Nanobody changes against a putative tail protein

The target was a putative tail protein from unclassified Caudoviricetes.

Target sequence: MKSKTITLPQPMMIDGKEQAEITINEPNIAAMQGLEMSGIIRGDITQLMILIPKITEISSADLNKISFANMAALSLGVTGFLG

Starting nanobody, numbered sequentially along the chain: QVQLVESGGGSVQAGGSLRLSCAASGQTFSIGLMGWFRQAPGKEREGVAALLTRTGVTYYADSVKGRFTVSLDNAKNTVYLQMNSLKPEDTALYYCAAQVIQPLSKTQQRISLYWGQGTQVTVSA

Computed backbone of the complex, before any changes:
């Protein structure tokens, strides 16, 4: 299984702790359930909000508060797995 | 190693335009994301615009949508920020940033963050 560690441009709260480094794991078939690869690659926010909590330590609750700059960085990490 | 150098800052009256440039040098083929941040006195640094280099997907802060455009010249490894309809609240030090992809092993990567030195933008009423 492949993974990436990414440094976010802005530290964010993860489970009550501020951190800037996030591990992103390669999505499997279960993580992609109900999602479209083209939507994720296109940067579809709705789909990214579903996928990211399944493949990182970021909960859905913490992700709801994310800055766009941090979301862009996460998109870079996620889309690299999809080709 | 990646180095980022911003240029194009300056002073302009409200309603005016400026175009910022950020030239990347070094191991530029590993850059996956380039973007712009700004910091006004007494405020935290905030994201302005970003561009994924492989797909061309762009992101913008709500405060600049419709006024600013980020673009990339791949041949020159240069990202631009076209800033139109400038307002006094756009006054800030503008920074270029890059996310660089570094393979660590066959199964792991690190995506590191590099910053430029900043270029000042001042918008007078």
């Amino acid at each position: 299984m492949k993974s990436k560690t990414i440094t976010l441009p802005q530290p964010m709260m993860i489970d009550g702790k501020e951190q800037a480094e996030i591990t992103i794991n390669e999505p499997n078939i279960a993580a992609m359930q109900g999602l479209e690869m083209s939507g994720i690659i296109r940067g579809d926010i709705t789909q990214l909000m579903i996928l990211i909590p399944k493949i990182t330590e970021i909960s859905s609750a913490d992700l709801n508060k994310i800055s766009f700059a941090n979301m862009a960085a996460l998109s870079l990490g996620v889309t690299g797995f999809l080709g | 190693q990646v180095q980022l150098v911003e240029s194009g800052g300056g002073s302009v009256q409200a309603g005016g335009s400026l175009r910022l440039s950020c030239a990347a040098s070094g191991q530029t083929f590993s850059i996956g994301l380039m973007g712009w941040f700004r910091q006004a006195p007494g405020k935290e640094r905030e994201g302005v615009a970003a561009l994924l280099t492989r797909t061309g997907v762009t992101y913008y802060a709500d405060s600049v949508k419709g006024r600013f455009t980020v673009s990339l010249d791949n041949a020159k490894n240069t990202v631009y920020l076209q800033m139109n309809s400038l307002k006094p609240e756009d006054t800030a030090l503008y920074y270029c940033a890059a996310q660089v992809i570094q393979p660590l092993s066959k199964t792991q990567q690190r995506i590191s963050l590099y910053w430029g030195q900043g270029t000042q933008v001042t918008v007078s009423a």

All structures and effects on binding were computational predictions, not measurements.

Our calculations indicated that p.Leu33Lys + p.Arg54Gln strongly disfavored complex formation. In the starting binder, Leu33 of CDR1 rested on the target's helical Ala72 and Ala73, while Arg54 of CDR2 only grazed target Gly83. The mutant could not be placed reliably on the target. Burying a charge against alanines was a plausible cost, but the two changes were not separated.

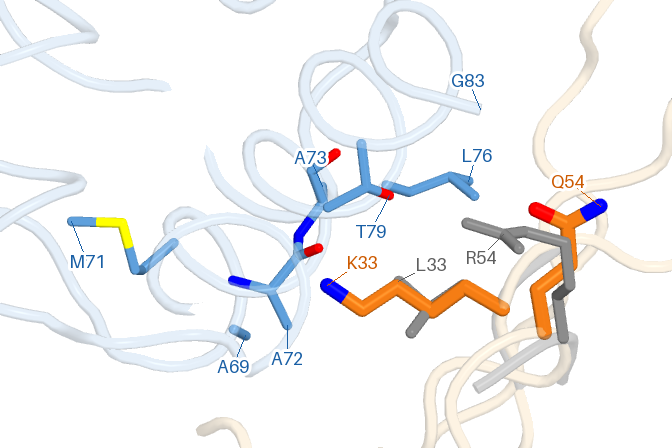
p.Leu33Lys + p.Arg54Gln overlaid on the earlier pose, with old side chains gray, new ones orange, and target residues including Ala72, Ala73 and Gly83 blue. Dashes in these pictures mark polar contacts in a single prediction; the text follows the consensus of the predictions, so the two can differ.

Predicted affinity after p.Leu52Asp stood far below that of the parent sequence, which was still the starting design. Leu52 in CDR2 had made a hydrophobic contact with target Leu76, and with aspartate no dependable binding mode emerged. A short, charged side chain was probably a poor partner for that leucine.

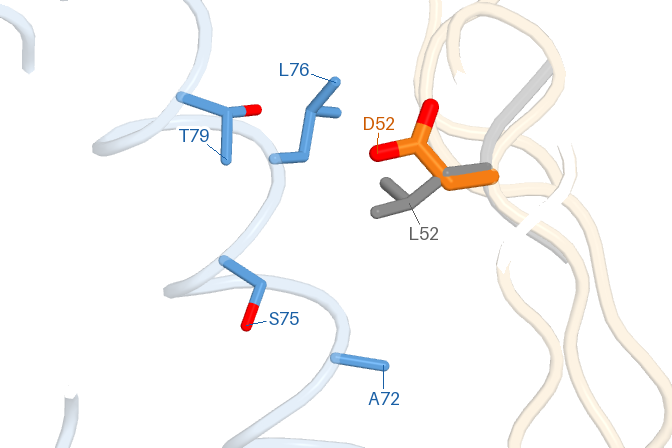
p.Leu52Asp overlaid on the earlier pose, near target Ala72, Ser75 and Leu76.

The binder was altered by p.Leu52Phe + p.Arg110Leu, and its modelled grip loosened greatly, leaving its position uncertain. A bulky ring replaced the leucine beside target Leu76, and CDR3 lost the arginine that had formed a salt bridge with target Glu21. Crowding, the missing charge or both could have been responsible.

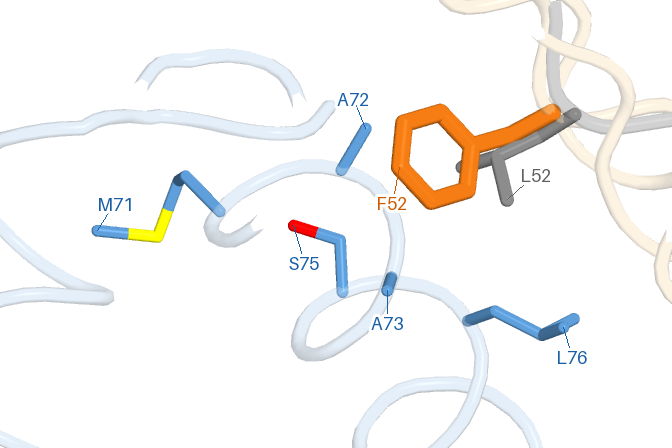
p.Leu52Phe overlaid on the earlier pose, near target Ala72, Ser75 and Leu76.

Carrying p.Gln108Ser, the binder was predicted to bind far less readily, and no convincing complex formed. Gln108 in CDR3 had only brushed target Ser3, so its contacts did not explain a loss this large.

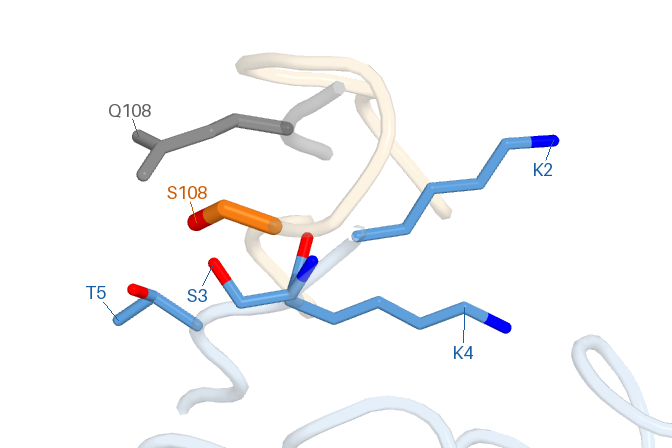
p.Gln108Ser overlaid on the earlier pose, beside target Lys2 through Thr5.

In the predictions, p.Leu33Val + p.Thr107Ser seemed to hurt badly. Binder Leu33 had covered target Ala72 and Ala73, while Thr107 in CDR3 had leaned on target Lys2 and paired its backbone with target Ser3. The mutant had no trustworthy placement. Both side chains became smaller and may have left gaps, though neither change could be singled out.

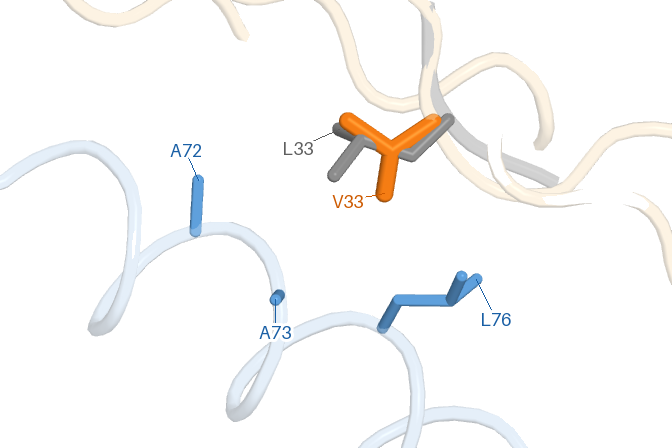
p.Leu33Val overlaid on the earlier pose, facing target Ala72, Ala73 and Leu76.

With p.Tyr59Phe + p.Gln108His, binding was expected to increase, and this mutant became the parent sequence. Tyr59 in CDR2 had lain against target Phe68 and Ala72 and hydrogen-bonded to target Ser75. Phenylalanine kept that packing and, lacking the hydroxyl, simply touched Ser75. In CDR3, where glutamine had hardly reached target Ser3, His108 settled along the strand residues Ser3, Lys4 and Thr5, hydrogen-bonding to Ser3, its backbone and Thr5. Elsewhere, binder Leu33 lost contact with target Ala73, as did framework Phe37 with target Gln10. Histidine can both donate and accept hydrogen bonds, which plausibly suited this hydroxyl-rich strand, but this mutant alone could not assign the gain.

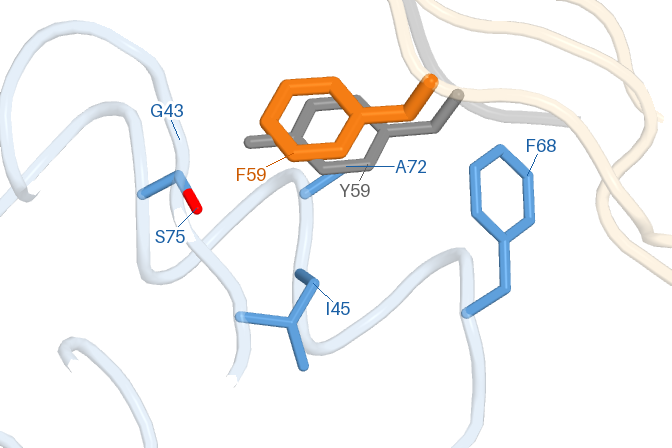
p.Tyr59Phe with target Phe68, Ala72 and Ser75.

Calculations indicated that p.Leu33Phe + p.Phe59Tyr strongly disfavored the complex relative to the new parent sequence. Binder Leu33 had touched target Ala72, and binder Phe59 had touched target Phe68, Ala72 and Ser75. The mutant's placement was too uncertain to give new contacts. Because the starting design had accommodated Tyr59, suspicion fell on the larger ring at position 33.

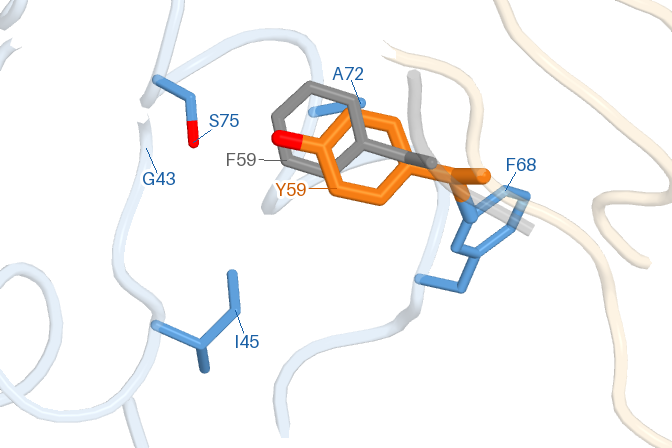
p.Phe59Tyr with target Phe68, Ala72 and Ser75.

Computed affinity after p.Leu33Phe + p.Thr107Gly stood far below that of the parent sequence, without a well-defined complex. Phenylalanine again replaced the leucine facing target Ala72. Glycine removed the side chain that had met target Lys2, and its flexibility might have unsettled the backbone pairing with target Ser3. Their separate contributions remained unknown.

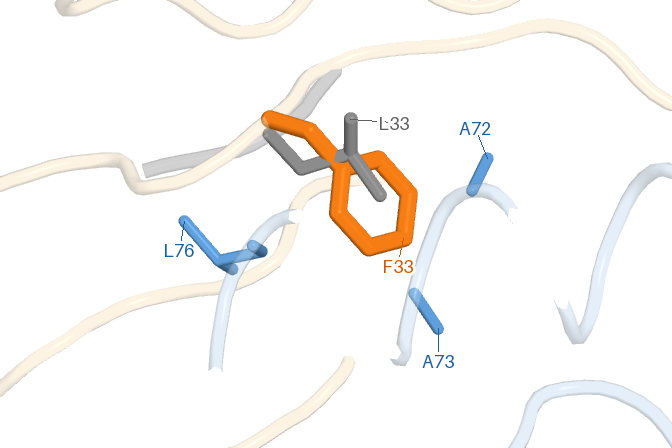
p.Leu33Phe overlaid on the earlier pose, facing target Ala72, Ala73 and Leu76.

The binder was altered by p.Leu33Tyr alone, and its predicted hold weakened sharply. Leucine had fitted against target Ala72, whereas tyrosine gave no reliable arrangement on the target. This isolated position 33 as sensitive. Together with the mutants containing lysine, valine or phenylalanine there, it suggested that this face of the helix needed leucine's shape as well as its nonpolar character.

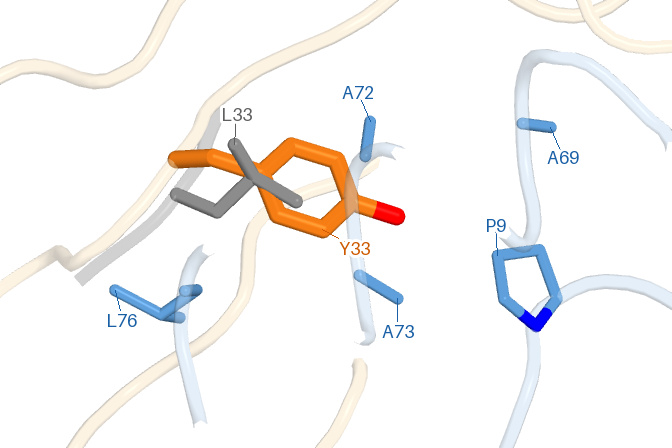
p.Leu33Tyr among target Pro9, Ala69, Ala72, Ala73 and Leu76.

Bearing p.Val57Phe + p.Gln99Tyr, the binder was predicted to engage the target less readily. Val57 in CDR2 had rested against target Arg42, but phenylalanine found no lasting contact. In CDR3, Tyr99 kept glutamine's contact with target Ile6 and its hydrogen bond to the backbone of target Thr7, and also reached target Ala73 and Leu76. Meanwhile, binder Ile111 lost target Leu76 and picked up target Lys4. Either the lost Arg42 contact or this rearrangement could have been costly.

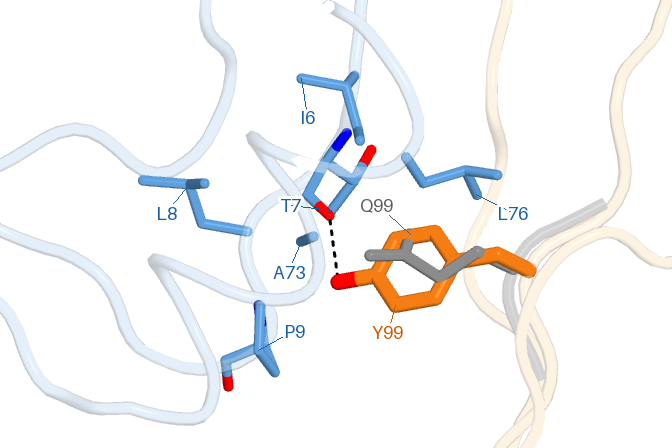
p.Gln99Tyr with target Ile6, Thr7, Ala73 and Leu76.

The p.Phe59Tyr change seemed to do essentially nothing to predicted binding, and the parent sequence kept phenylalanine. Tyrosine restored the hydrogen bond to target Ser75 while its ring stayed on target Phe68 and Ala72, so the hydroxyl appeared dispensable. This result pointed to His108 as the source of the earlier gain, and to Phe33 as the source of the loss when it accompanied Tyr59.

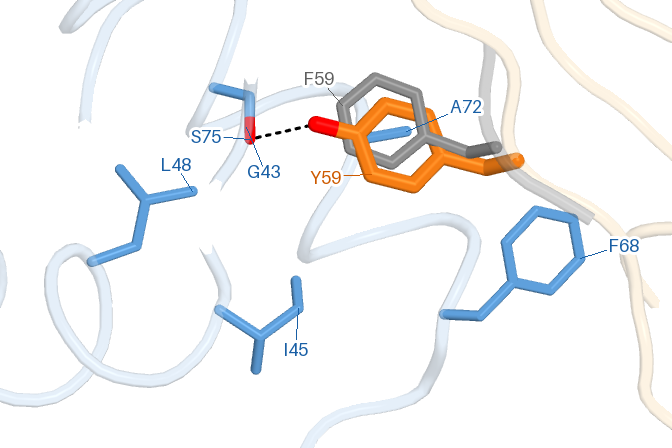
p.Phe59Tyr with target Ile45, Leu48, Phe68, Ala72 and Ser75.

Once p.Leu113Phe was introduced, binding was expected to decrease greatly. Leu113 in CDR3 had lain across target Thr7 and Pro9. Phenylalanine kept Pro9 but traded Thr7 for target Ala73. Binder Gln99 also gained contact with Ala73 and lost its hydrogen bond to the Thr7 backbone, while binder Ile111 came off target Leu76. The larger ring apparently disturbed its neighbors where the target's strand met its helix.

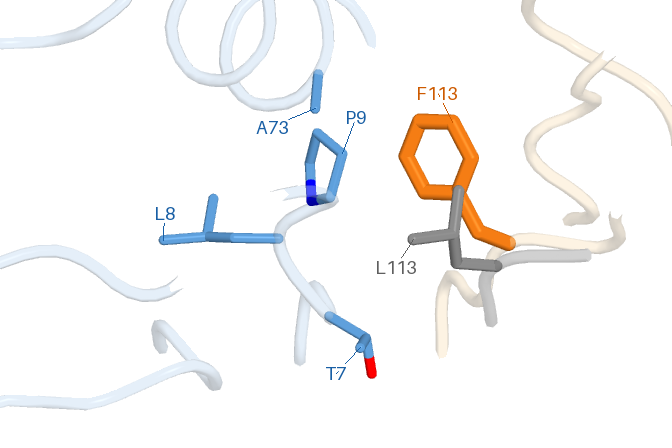
p.Leu113Phe with target Thr7, Leu8, Pro9 and Ala73.

Our calculations indicated that p.Gly32Ala heavily disfavored complex formation. Gly32 in CDR1 had scarcely met target Leu76. The added methyl group packed against that leucine, but binder Val57 lost target Arg42. The position may have needed glycine's small size or backbone freedom, although the contacts did not fully account for so steep a drop.

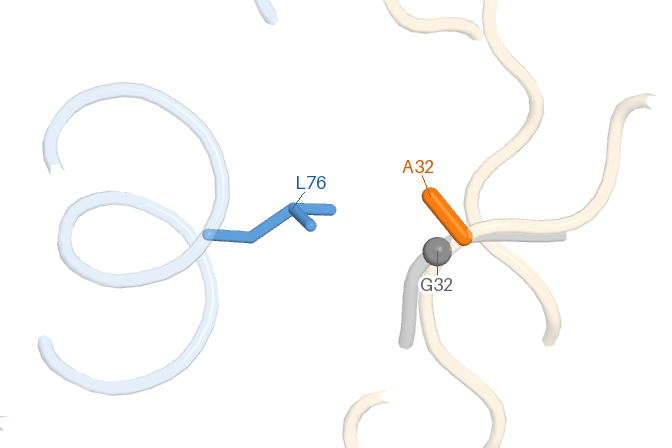
p.Gly32Ala beside target Leu76.

Modelled affinity after p.Gln99Tyr alone stood below that of the parent sequence. Tyrosine preserved the hydrogen bond to the target's Thr7 backbone and extended the packing from target Ile6 to Thr7, Ala73 and Leu76. Binder Ile111 again exchanged target Leu76 for Lys4, showing that this shift did not require Phe57. The ring seemed to compete with Ile111 for Leu76, so its broader contact came at a net cost.

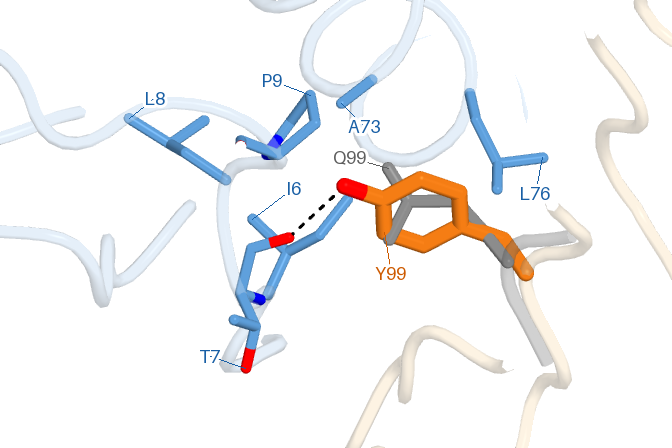
p.Gln99Tyr with target Ile6 through Pro9, Ala73 and Leu76.

The binder was altered by p.Val57Ile + p.Arg110Ile, and its computed grip loosened. Ile57 stayed against target Arg42, as valine had. Ile110 could not replace arginine's salt bridge with target Glu21 and only skimmed target Thr5, and neighboring Ile111 lost target Leu76. The missing charge pair was the likelier explanation, but neither change was tested alone.

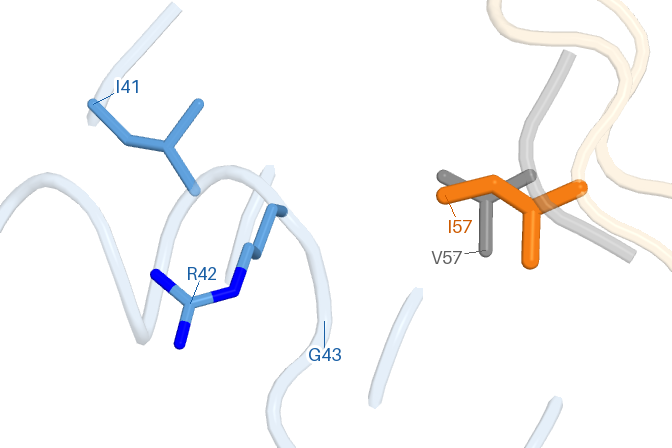
p.Val57Ile with target Ile41, Arg42 and Gly43.

With p.Ile111Asn in CDR3, the binder was predicted to bind much less readily. Asparagine retained the backbone hydrogen bonds to target Thr5 and Thr7 and the contact with target Ile6, but no longer reached target Leu76. Binder His108 also lost its bond to the backbone of target Ser3. Binder Leu33 and Phe37 regained target Ala73 and Gln10, respectively, and binder Thr107 added a backbone bond with target Lys2, yet these did not compensate. Strand pairing alone appeared insufficient without a hydrophobic side chain spanning Ile6 and Leu76.

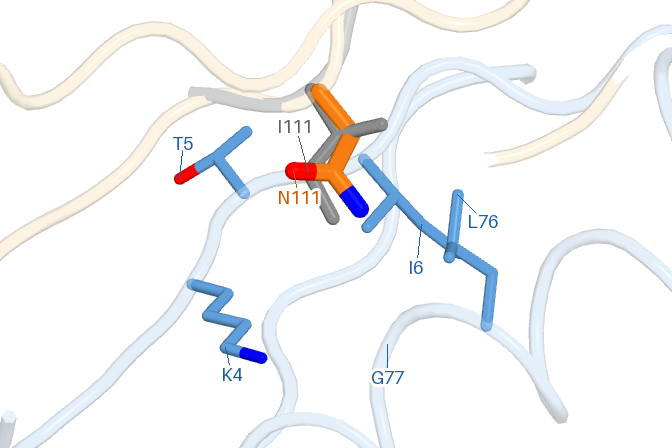
p.Ile111Asn with target Lys4, Thr5, Ile6 and Leu76.

The p.Gln109Thr change seemed to help predicted binding and was carried into the parent sequence. Like glutamine, this CDR3 threonine paired its backbone with target Ser3 and Thr5 and lay against target Lys4. Binder Leu33 recovered target Ala73, while binder His108 gave up its packing on target Ser3. The contacts offered no clear explanation, but beta-branched threonine favors extended strands and may have steadied the segment paired with the target.

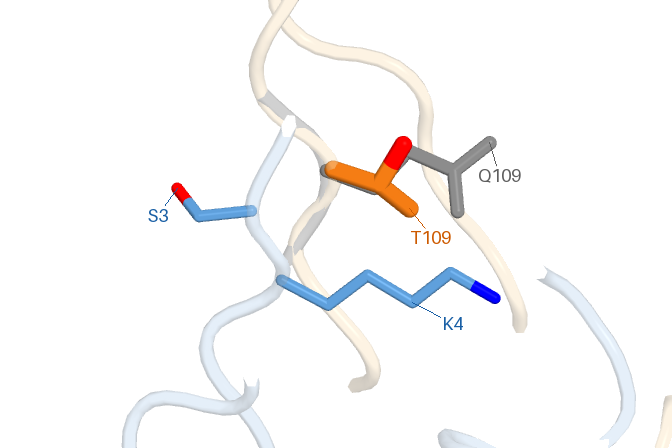
p.Gln109Thr beside target Ser3 and Lys4.

The best design overall carried p.Tyr59Phe + p.Gln108His + p.Gln109Thr. It was predicted to bind better than the starting nanobody, and its interface was modelled with confidence.

Final sequence: QVQLVESGGGSVQAGGSLRLSCAASGQTFSIGLMGWFRQAPGKEREGVAALLTRTGVTFYADSVKGRFTVSLDNAKNTVYLQMNSLKPEDTALYYCAAQVIQPLSKTHTRISLYWGQGTQVTVSA

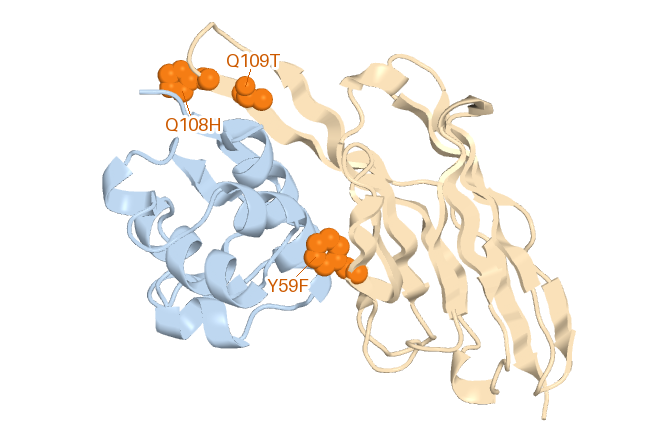
The whole final complex, with the target pale blue, the binder pale orange, and the side chains from p.Tyr59Phe + p.Gln108His + p.Gln109Thr as orange spheres.

Taken together, the predictions favored a binder that paired CDR3 with the target's N-terminal strand, using the backbones of positions 107, 109 and 111 against target Ser3, Thr5 and Thr7. Along that binder segment they preferred a hydrogen-bonding histidine at 108, threonine at 109, and a hydrophobic isoleucine at 111 reaching target Ile6 and Leu76. A positive charge at 110, opposite target Glu21, also looked worth keeping, though that evidence came only from paired changes.

Against the target's helical surface, the predictions favored closely fitting nonpolar side chains: binder Leu33 on Ala72 and Ala73, binder Leu52 on Leu76, and either phenylalanine or tyrosine at binder position 59 on Phe68 and Ala72. They disfavored aspartate at 52, serine at 108 and asparagine at 111, as well as even a methyl group at Gly32 and aromatic replacements at 33, 99 and 113. Added bulk tended to lower predicted binding even where it made new contacts, particularly when binder Ile111 was parted from target Leu76.